The target was a bacterial phosphoesterase.

Target sequence: MQIGITSDTHIPVRAHSLPNILIQEFSRVDLILHAGDILTMDVLMELEKLAPVKAVYGNMDKPETREQLEEKIIVEVEDVKIGLIHGIGSKIGLASRIKKEFPETIDCIVYGHTHVPECRLEDNILFFNPGSPTDTVFAPYRSFGIIEVNGKRIKGRLIKID

Starting minibinder sequence: MRYEFTPKRDQEGRRAIQARITDEESGDVAYAAFWPRNGDDNDWEYMAKEGFTPEEIAQAKAAFAEWKARQ

All structures and binding outcomes described here were predicted by computation, and none was measured.

The first variant carried the binder mutation E50Q, which left predicted affinity essentially unchanged. Glu50, in a loop, had formed salt bridges with Arg14 and Lys91 of the target, hydrogen bonded to Lys91 through its backbone and rested against the target's Phe138. Glutamine, similar in size but uncharged, retained only a hydrogen bond to Lys91. The salt bridges therefore appeared to contribute little, perhaps because exposed charges are about as well satisfied by water as by each other. The starting design remained the parent sequence.

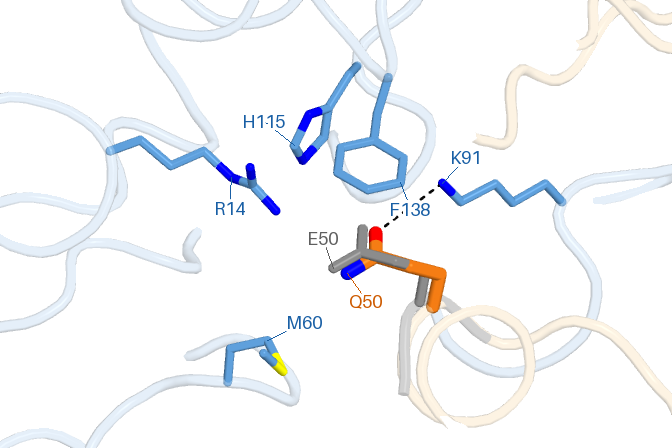
E50Q near target residues Arg14, Lys91 and Phe138, with the old side chain in gray, the new one in orange and the target's residues in blue. In every panel, a dashed line is a polar contact in that particular model; some don't hold up in repeat predictions, and the text doesn't count them.

Y31L, in the third strand of the binder, produced a large predicted loss. Tyr31 had lain against Val116, Phe138, Ala139 and Pro140, a nonpolar patch formed by target loops, whereas the leucine variant could not be placed on the target with confidence. Leucine is hydrophobic but shorter than tyrosine and lacks its flat ring, so hydrophobicity alone did not seem sufficient for this patch. Tyr31 was retained.

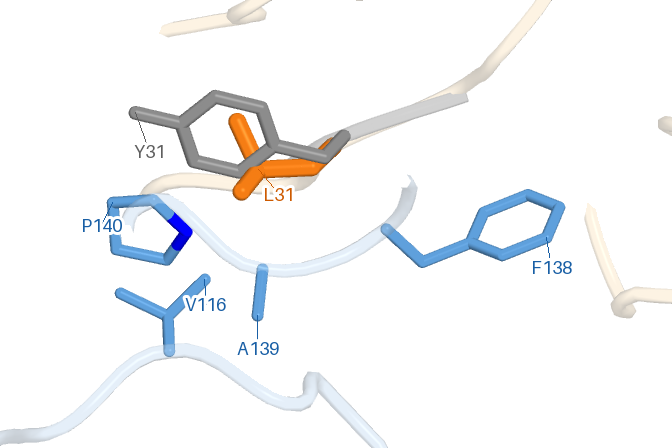
Y31L with target residues Val116, Phe138, Ala139 and Pro140.

With A33Y, two positions along the same strand, predicted affinity fell sharply. The methyl group of Ala33 had sat against the target's Val137 and Phe138, and no reliable binding arrangement emerged once it was replaced. A plausible reading was that the strand approached the target too closely here to admit an aromatic ring. The mutation was discarded.

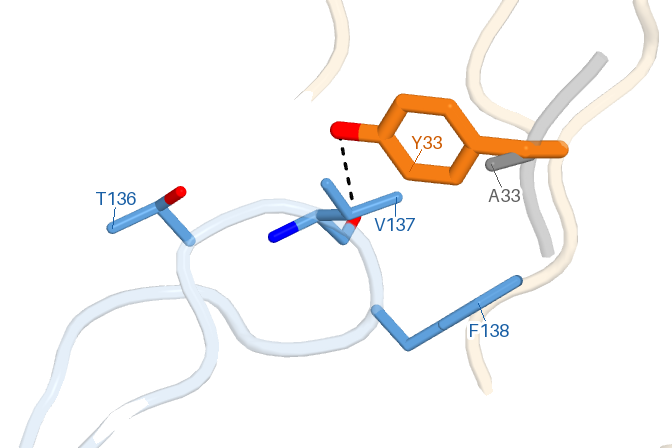
A33Y with target residues Thr136, Val137 and Phe138.

The next variant combined D10E in the first strand with A32K in the third, and the result was a large predicted loss. In the parent sequence, Asp10 had only grazed the target's Val137, and Ala32 had made similarly faint contact with Val137 and Phe138. The variant's position on the target was uncertain. A long, charged lysine might have been hard to accommodate beside these nonpolar residues, but its effect could not be separated from that of the glutamate. Neither mutation was kept.

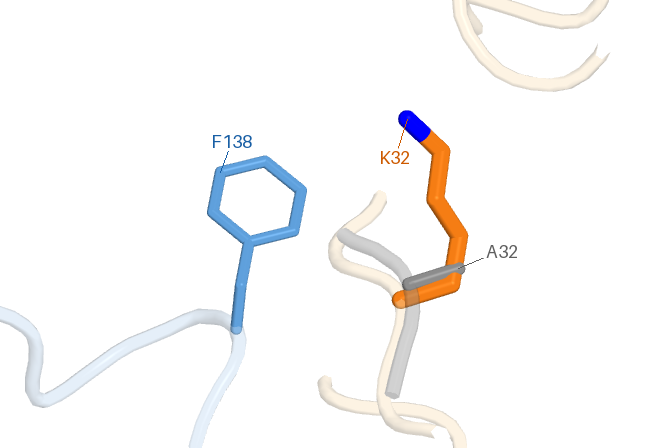
A32K beside the target's Phe138.

Pairing D28Y with F52Q, both in binder loops, lowered predicted affinity. Asp28 had touched the target's Ile92 and hydrogen bonded to the backbone of Gly93; Tyr28 lay against Lys91 and Ile92 without that bond. Phe52 had packed against the target's Lys91, while the polar Gln52 found no stable partner. The binder also shifted, bringing its Arg9 and Gln11 to the target's Thr136 and Thr134, respectively, but breaking the contact of Asp23 with Ile92 and those of Ala30 and Glu50 with Lys91. The pair seemed to loosen the hold on the target's Lys91 loop, although either mutation could have been responsible, and the parent sequence stood.

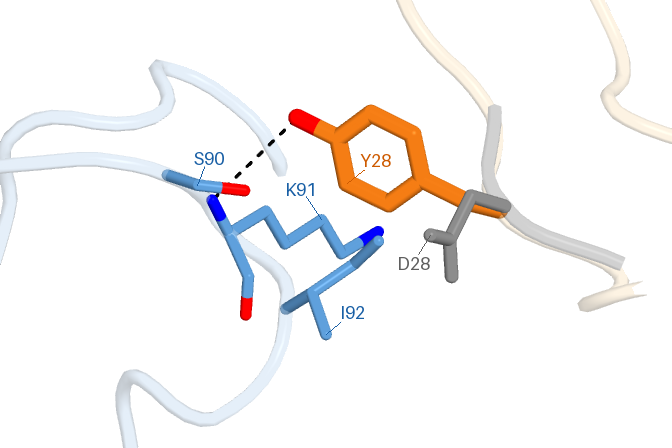
D28Y with target residues Ser90, Lys91 and Ile92, the old binder being superimposed on the new pose.

E50W together with E56Y gave a predicted loss. These mutations removed the glutamate that paired with the target's Arg14 and Lys91 and another, in the binder's helix, that hydrogen bonded to the target's Ser90. No dependable model of the complex was obtained. Since glutamine had been tolerated at position 50, the loss of that charge was an unlikely explanation on its own; the bulk of either ring or the change beside Ser90 might have mattered more. Both glutamates stayed.

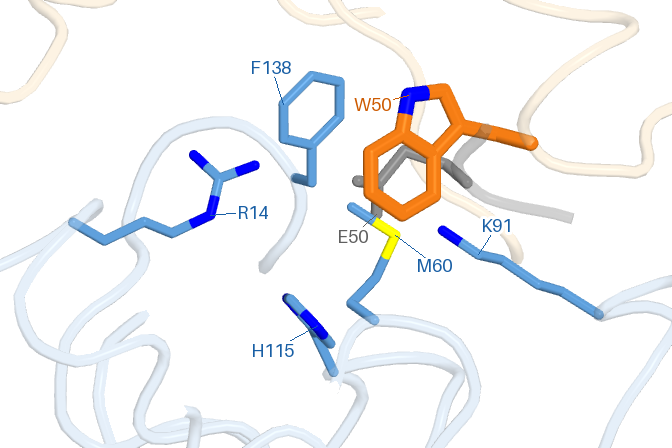
E50W with target residues Arg14, Lys91 and Phe138.

The loop mutation Q11P made no appreciable difference to predicted affinity. Gln11 had leaned on the target's Arg14, whereas proline merely brushed Thr136 and Val137. Because proline both shortens the side chain and restricts the backbone, its acceptance suggested that this position lay at a permissive edge of the interface. It was not adopted.

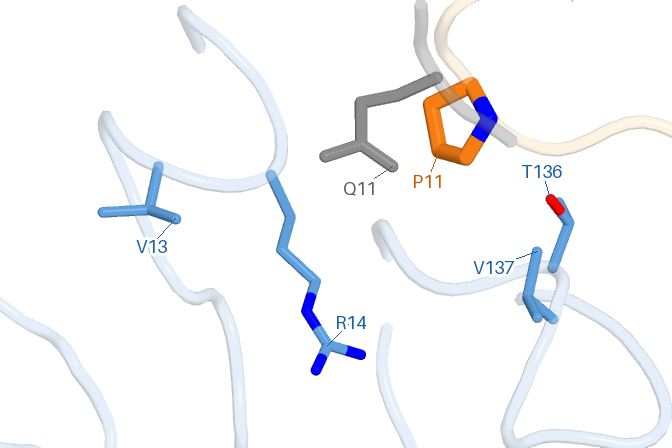
Q11P with target residues Val13, Arg14, Thr136 and Val137.

A48D, in another binder loop, brought a large predicted gain. Ala48 had made no lasting contact, but aspartate formed a salt bridge with the target's Lys91 and packed against Phe138. The binder's Glu50 gave up its own salt bridge to Lys91, while Met47 came against Phe138 and Gly51 formed a backbone-to-backbone hydrogen bond with Lys91. Position 48 thus appeared to be a better place from which to offer the lysine a negative charge, with the short aspartate also helping the neighboring residues settle onto the target. This variant became the parent sequence.

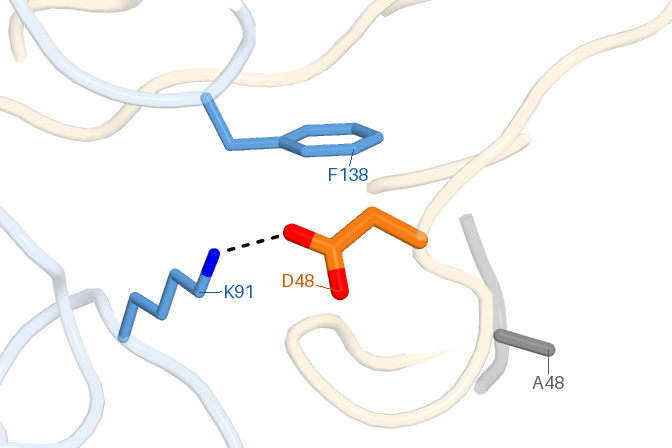
A48D with target residues Lys91 and Phe138, the old binder being superimposed on the new pose.

On this background, A33F caused predicted affinity to fall steeply. Ala33 had been touching the target's Phe138, and phenylalanine reached both Val137 and Phe138. However, the binder's Trp35 lost contact with those same residues, and its Gln18 lost a hydrogen bond to the target backbone at Ala139. The ring probably acted as a wedge, making contacts at its neighbors' expense. Together with A33Y, this pointed to size rather than the tyrosine hydroxyl as the difficulty, and Ala33 was preserved.

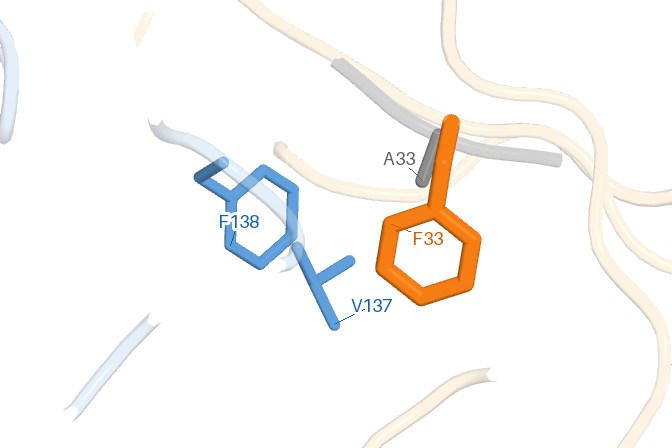
A33F with target residues Val137 and Phe138.

Y31W led to a predicted loss. Tryptophan covered the same target residues as tyrosine, namely Val116, Phe138, Ala139 and Pro140, so the contacts alone did not explain the outcome. The larger ring system may have matched the shape of the patch less closely. The parent sequence kept its tyrosine.

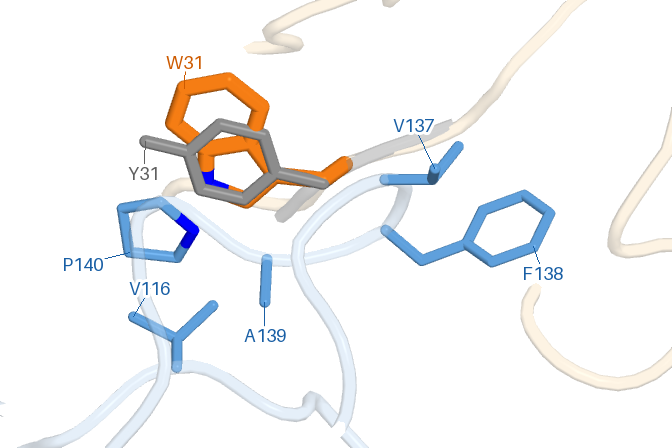
Y31W with target residues Val116, Val137, Phe138, Ala139 and Pro140.

Predicted affinity rose with M47D, in the binder's fourth strand. Methionine and aspartate both packed against the target's Phe138, and no new bond accounted for the difference. An added negative charge might have suited a surface bearing Arg14 and Lys91, or the shorter side chain might have eased the fit beside Asp48, but both ideas were conjecture. M47D joined A48D in the parent sequence.

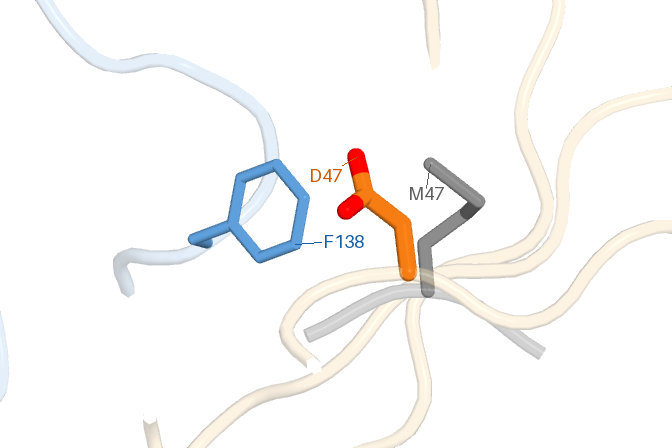
M47D beside the target's Phe138.

For V29L, in the third strand, the predicted outcome was neutral. Valine had only just reached the target's Val116, and the slightly longer leucine came no further into play. The position seemed too peripheral for a modest increase in nonpolar bulk to matter, so Val29 was left in place.

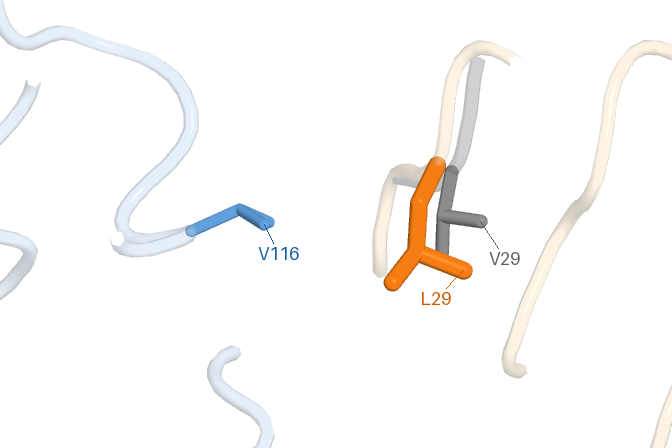
V29L beside the target's Val116.

Introducing Q11E and A16H together yielded a predicted gain. Gln11 had by then been making only fleeting contacts with the target's Arg14, Ala15, Thr134, Thr136 and Arg142, and Glu11 merely skimmed Thr136. In the second strand, histidine packed against the target's Val137, which Ala16 had scarcely reached. The binder's Lys8 and Gln18 gained hydrogen bonds to the backbone of Thr136, and its Glu56 came against Ile92. In exchange, Tyr31 lost a backbone hydrogen bond to the target's Lys91 and Trp35 parted from Phe138. The contacts made His16 the likelier contributor, though this variant could not establish that. Both mutations were carried forward.

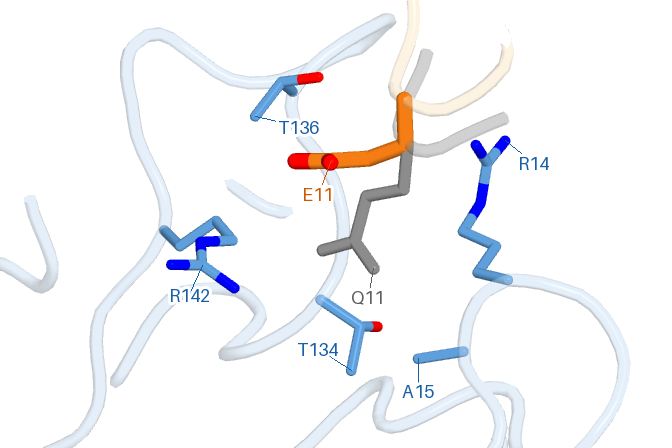
Q11E with target residues Arg14, Ala15, Thr134, Thr136 and Arg142.

When the helix received E56M, predicted affinity fell. Glu56 had both hydrogen bonded to the target's Ser90 and packed against Ile92, and methionine preserved only the packing. The binder's Asp48 also lost its salt bridge to Lys91 and its contact with Phe138, Phe52 left Lys91, and Lys49 moved near the like charge of the target's Arg14. A new backbone hydrogen bond from Asp48 to Lys91 and contact between Asp28 and Ile92 evidently did not compensate. The bond to Ser90 may have helped to position the adjoining binder loop, and Glu56 was retained.

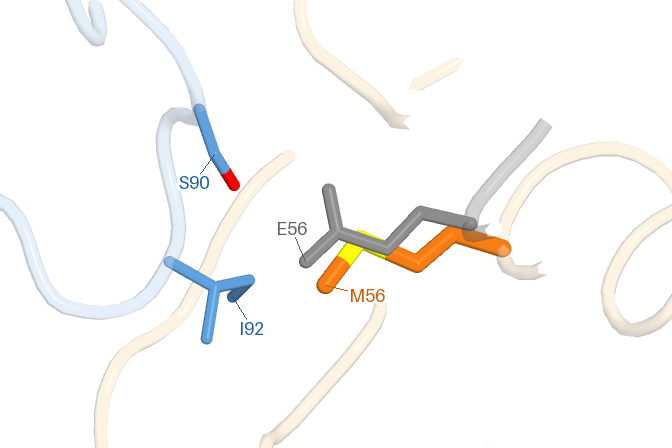
E56M with target residues Ser90 and Ile92.

The combination of Y31F and F52K resulted in a large predicted loss. Phe31 lacked the tyrosine hydroxyl but still covered the target's Val116, Phe138, Ala139 and Pro140. Phe52 had lain against the target's Lys91 and Ile92, whereas Lys52 made no persistent contact. Asp48 was separated from Lys91 and Phe138, and Gly51 lost its backbone bond to Lys91, although the binder's Asp28, Lys49 and Glu50 picked up some packing. Replacing a ring with a positive charge near the target's lysine offered a plausible cause, but a role for the missing hydroxyl could not be excluded. The variant was set aside.

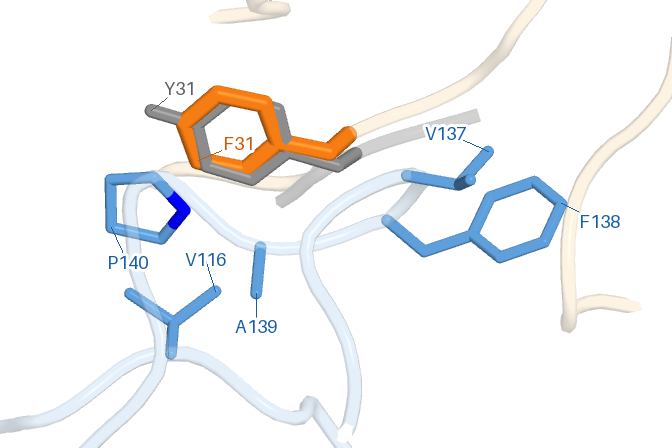
Y31F with target residues Val116, Val137, Phe138, Ala139 and Pro140.

H16A, which restored alanine while leaving Glu11 in place, gave a predicted loss. Packing against the target's Val137 dwindled to a faint touch, and the binder's Lys8 lost its hydrogen bond to the backbone of Thr136. The earlier contacts of Tyr31 with Lys91 and of Trp35 with Phe138 returned without making up the difference. This reversion isolated a contribution from His16, probably through its greater reach toward Val137, while leaving the value of Glu11 unresolved. Histidine stayed in the parent sequence.

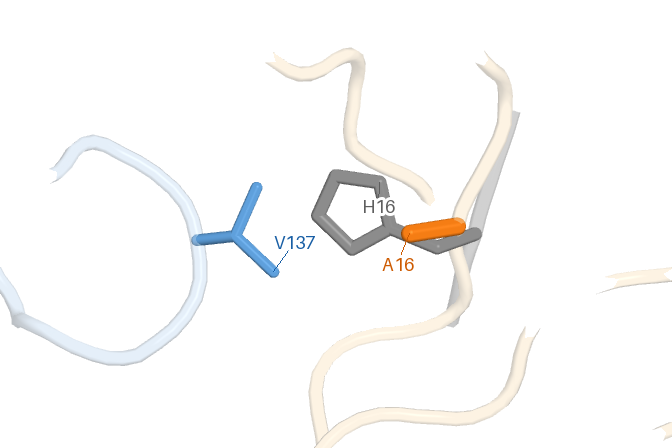
H16A beside the target's Val137.

With Y31R, predicted affinity dropped markedly. Arginine still lay against the target's Phe138, Ala139 and Pro140 and made a backbone hydrogen bond to Lys91, but it no longer contacted Val116. The binder also lost the hydrogen bonds from Lys8 and Gln18 to the backbone of Thr136 and from Gln18 to that of Ala139. A flexible, charged side chain was presumably a poor substitute for a ring on this nonpolar patch, and the mutation was rejected.

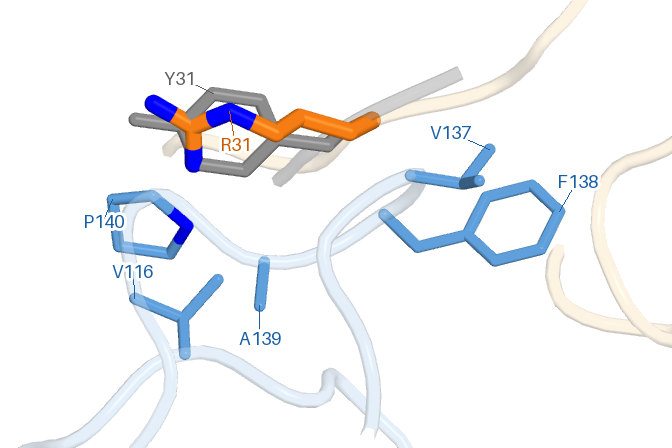
Y31R with target residues Val116, Val137, Phe138, Ala139 and Pro140.

The best design overall carried Q11E, A16H, M47D and A48D. It showed a large predicted gain over the starting design, and its interface was modelled with confidence.

Final minibinder sequence: MRYEFTPKRDEEGRRHIQARITDEESGDVAYAAFWPRNGDDNDWEYDDKEGFTPEEIAQAKAAFAEWKARQ

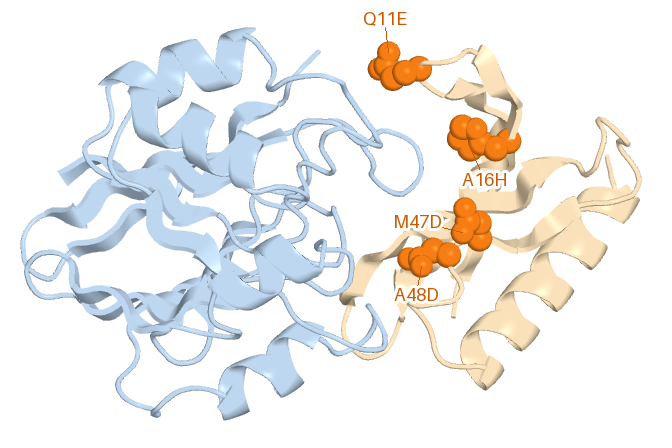
The final complex, with the target in pale blue, the binder in pale orange and the side chains that differ from the start as orange spheres.

Taken together, the predictions favored a binder that engaged two target loops at once. On the loop from Thr136 to Pro140 and the adjacent Val116, they favored tyrosine at binder position 31, a small residue at 33 and histidine over alanine at 16, with Trp35 against Val137 and with Lys8 and Gln18 hydrogen bonding to the target backbone. On the loop from Ser90 to Gly93, they favored aspartate at binder position 48 to pair with Lys91 and glutamate at 56 to bond with Ser90. Aspartate was also preferred to methionine at 47, beside Phe138, for reasons that remained unclear. Phe52 and Asp28 appeared worth keeping, although each was changed only alongside another mutation, while positions 11, 29 and 50 tolerated some substitution. The predictions argued against aromatic bulk at 33, against leucine, tryptophan or arginine at 31, and against changes that cost the bond to Ser90 or drew Asp48 away from Lys91.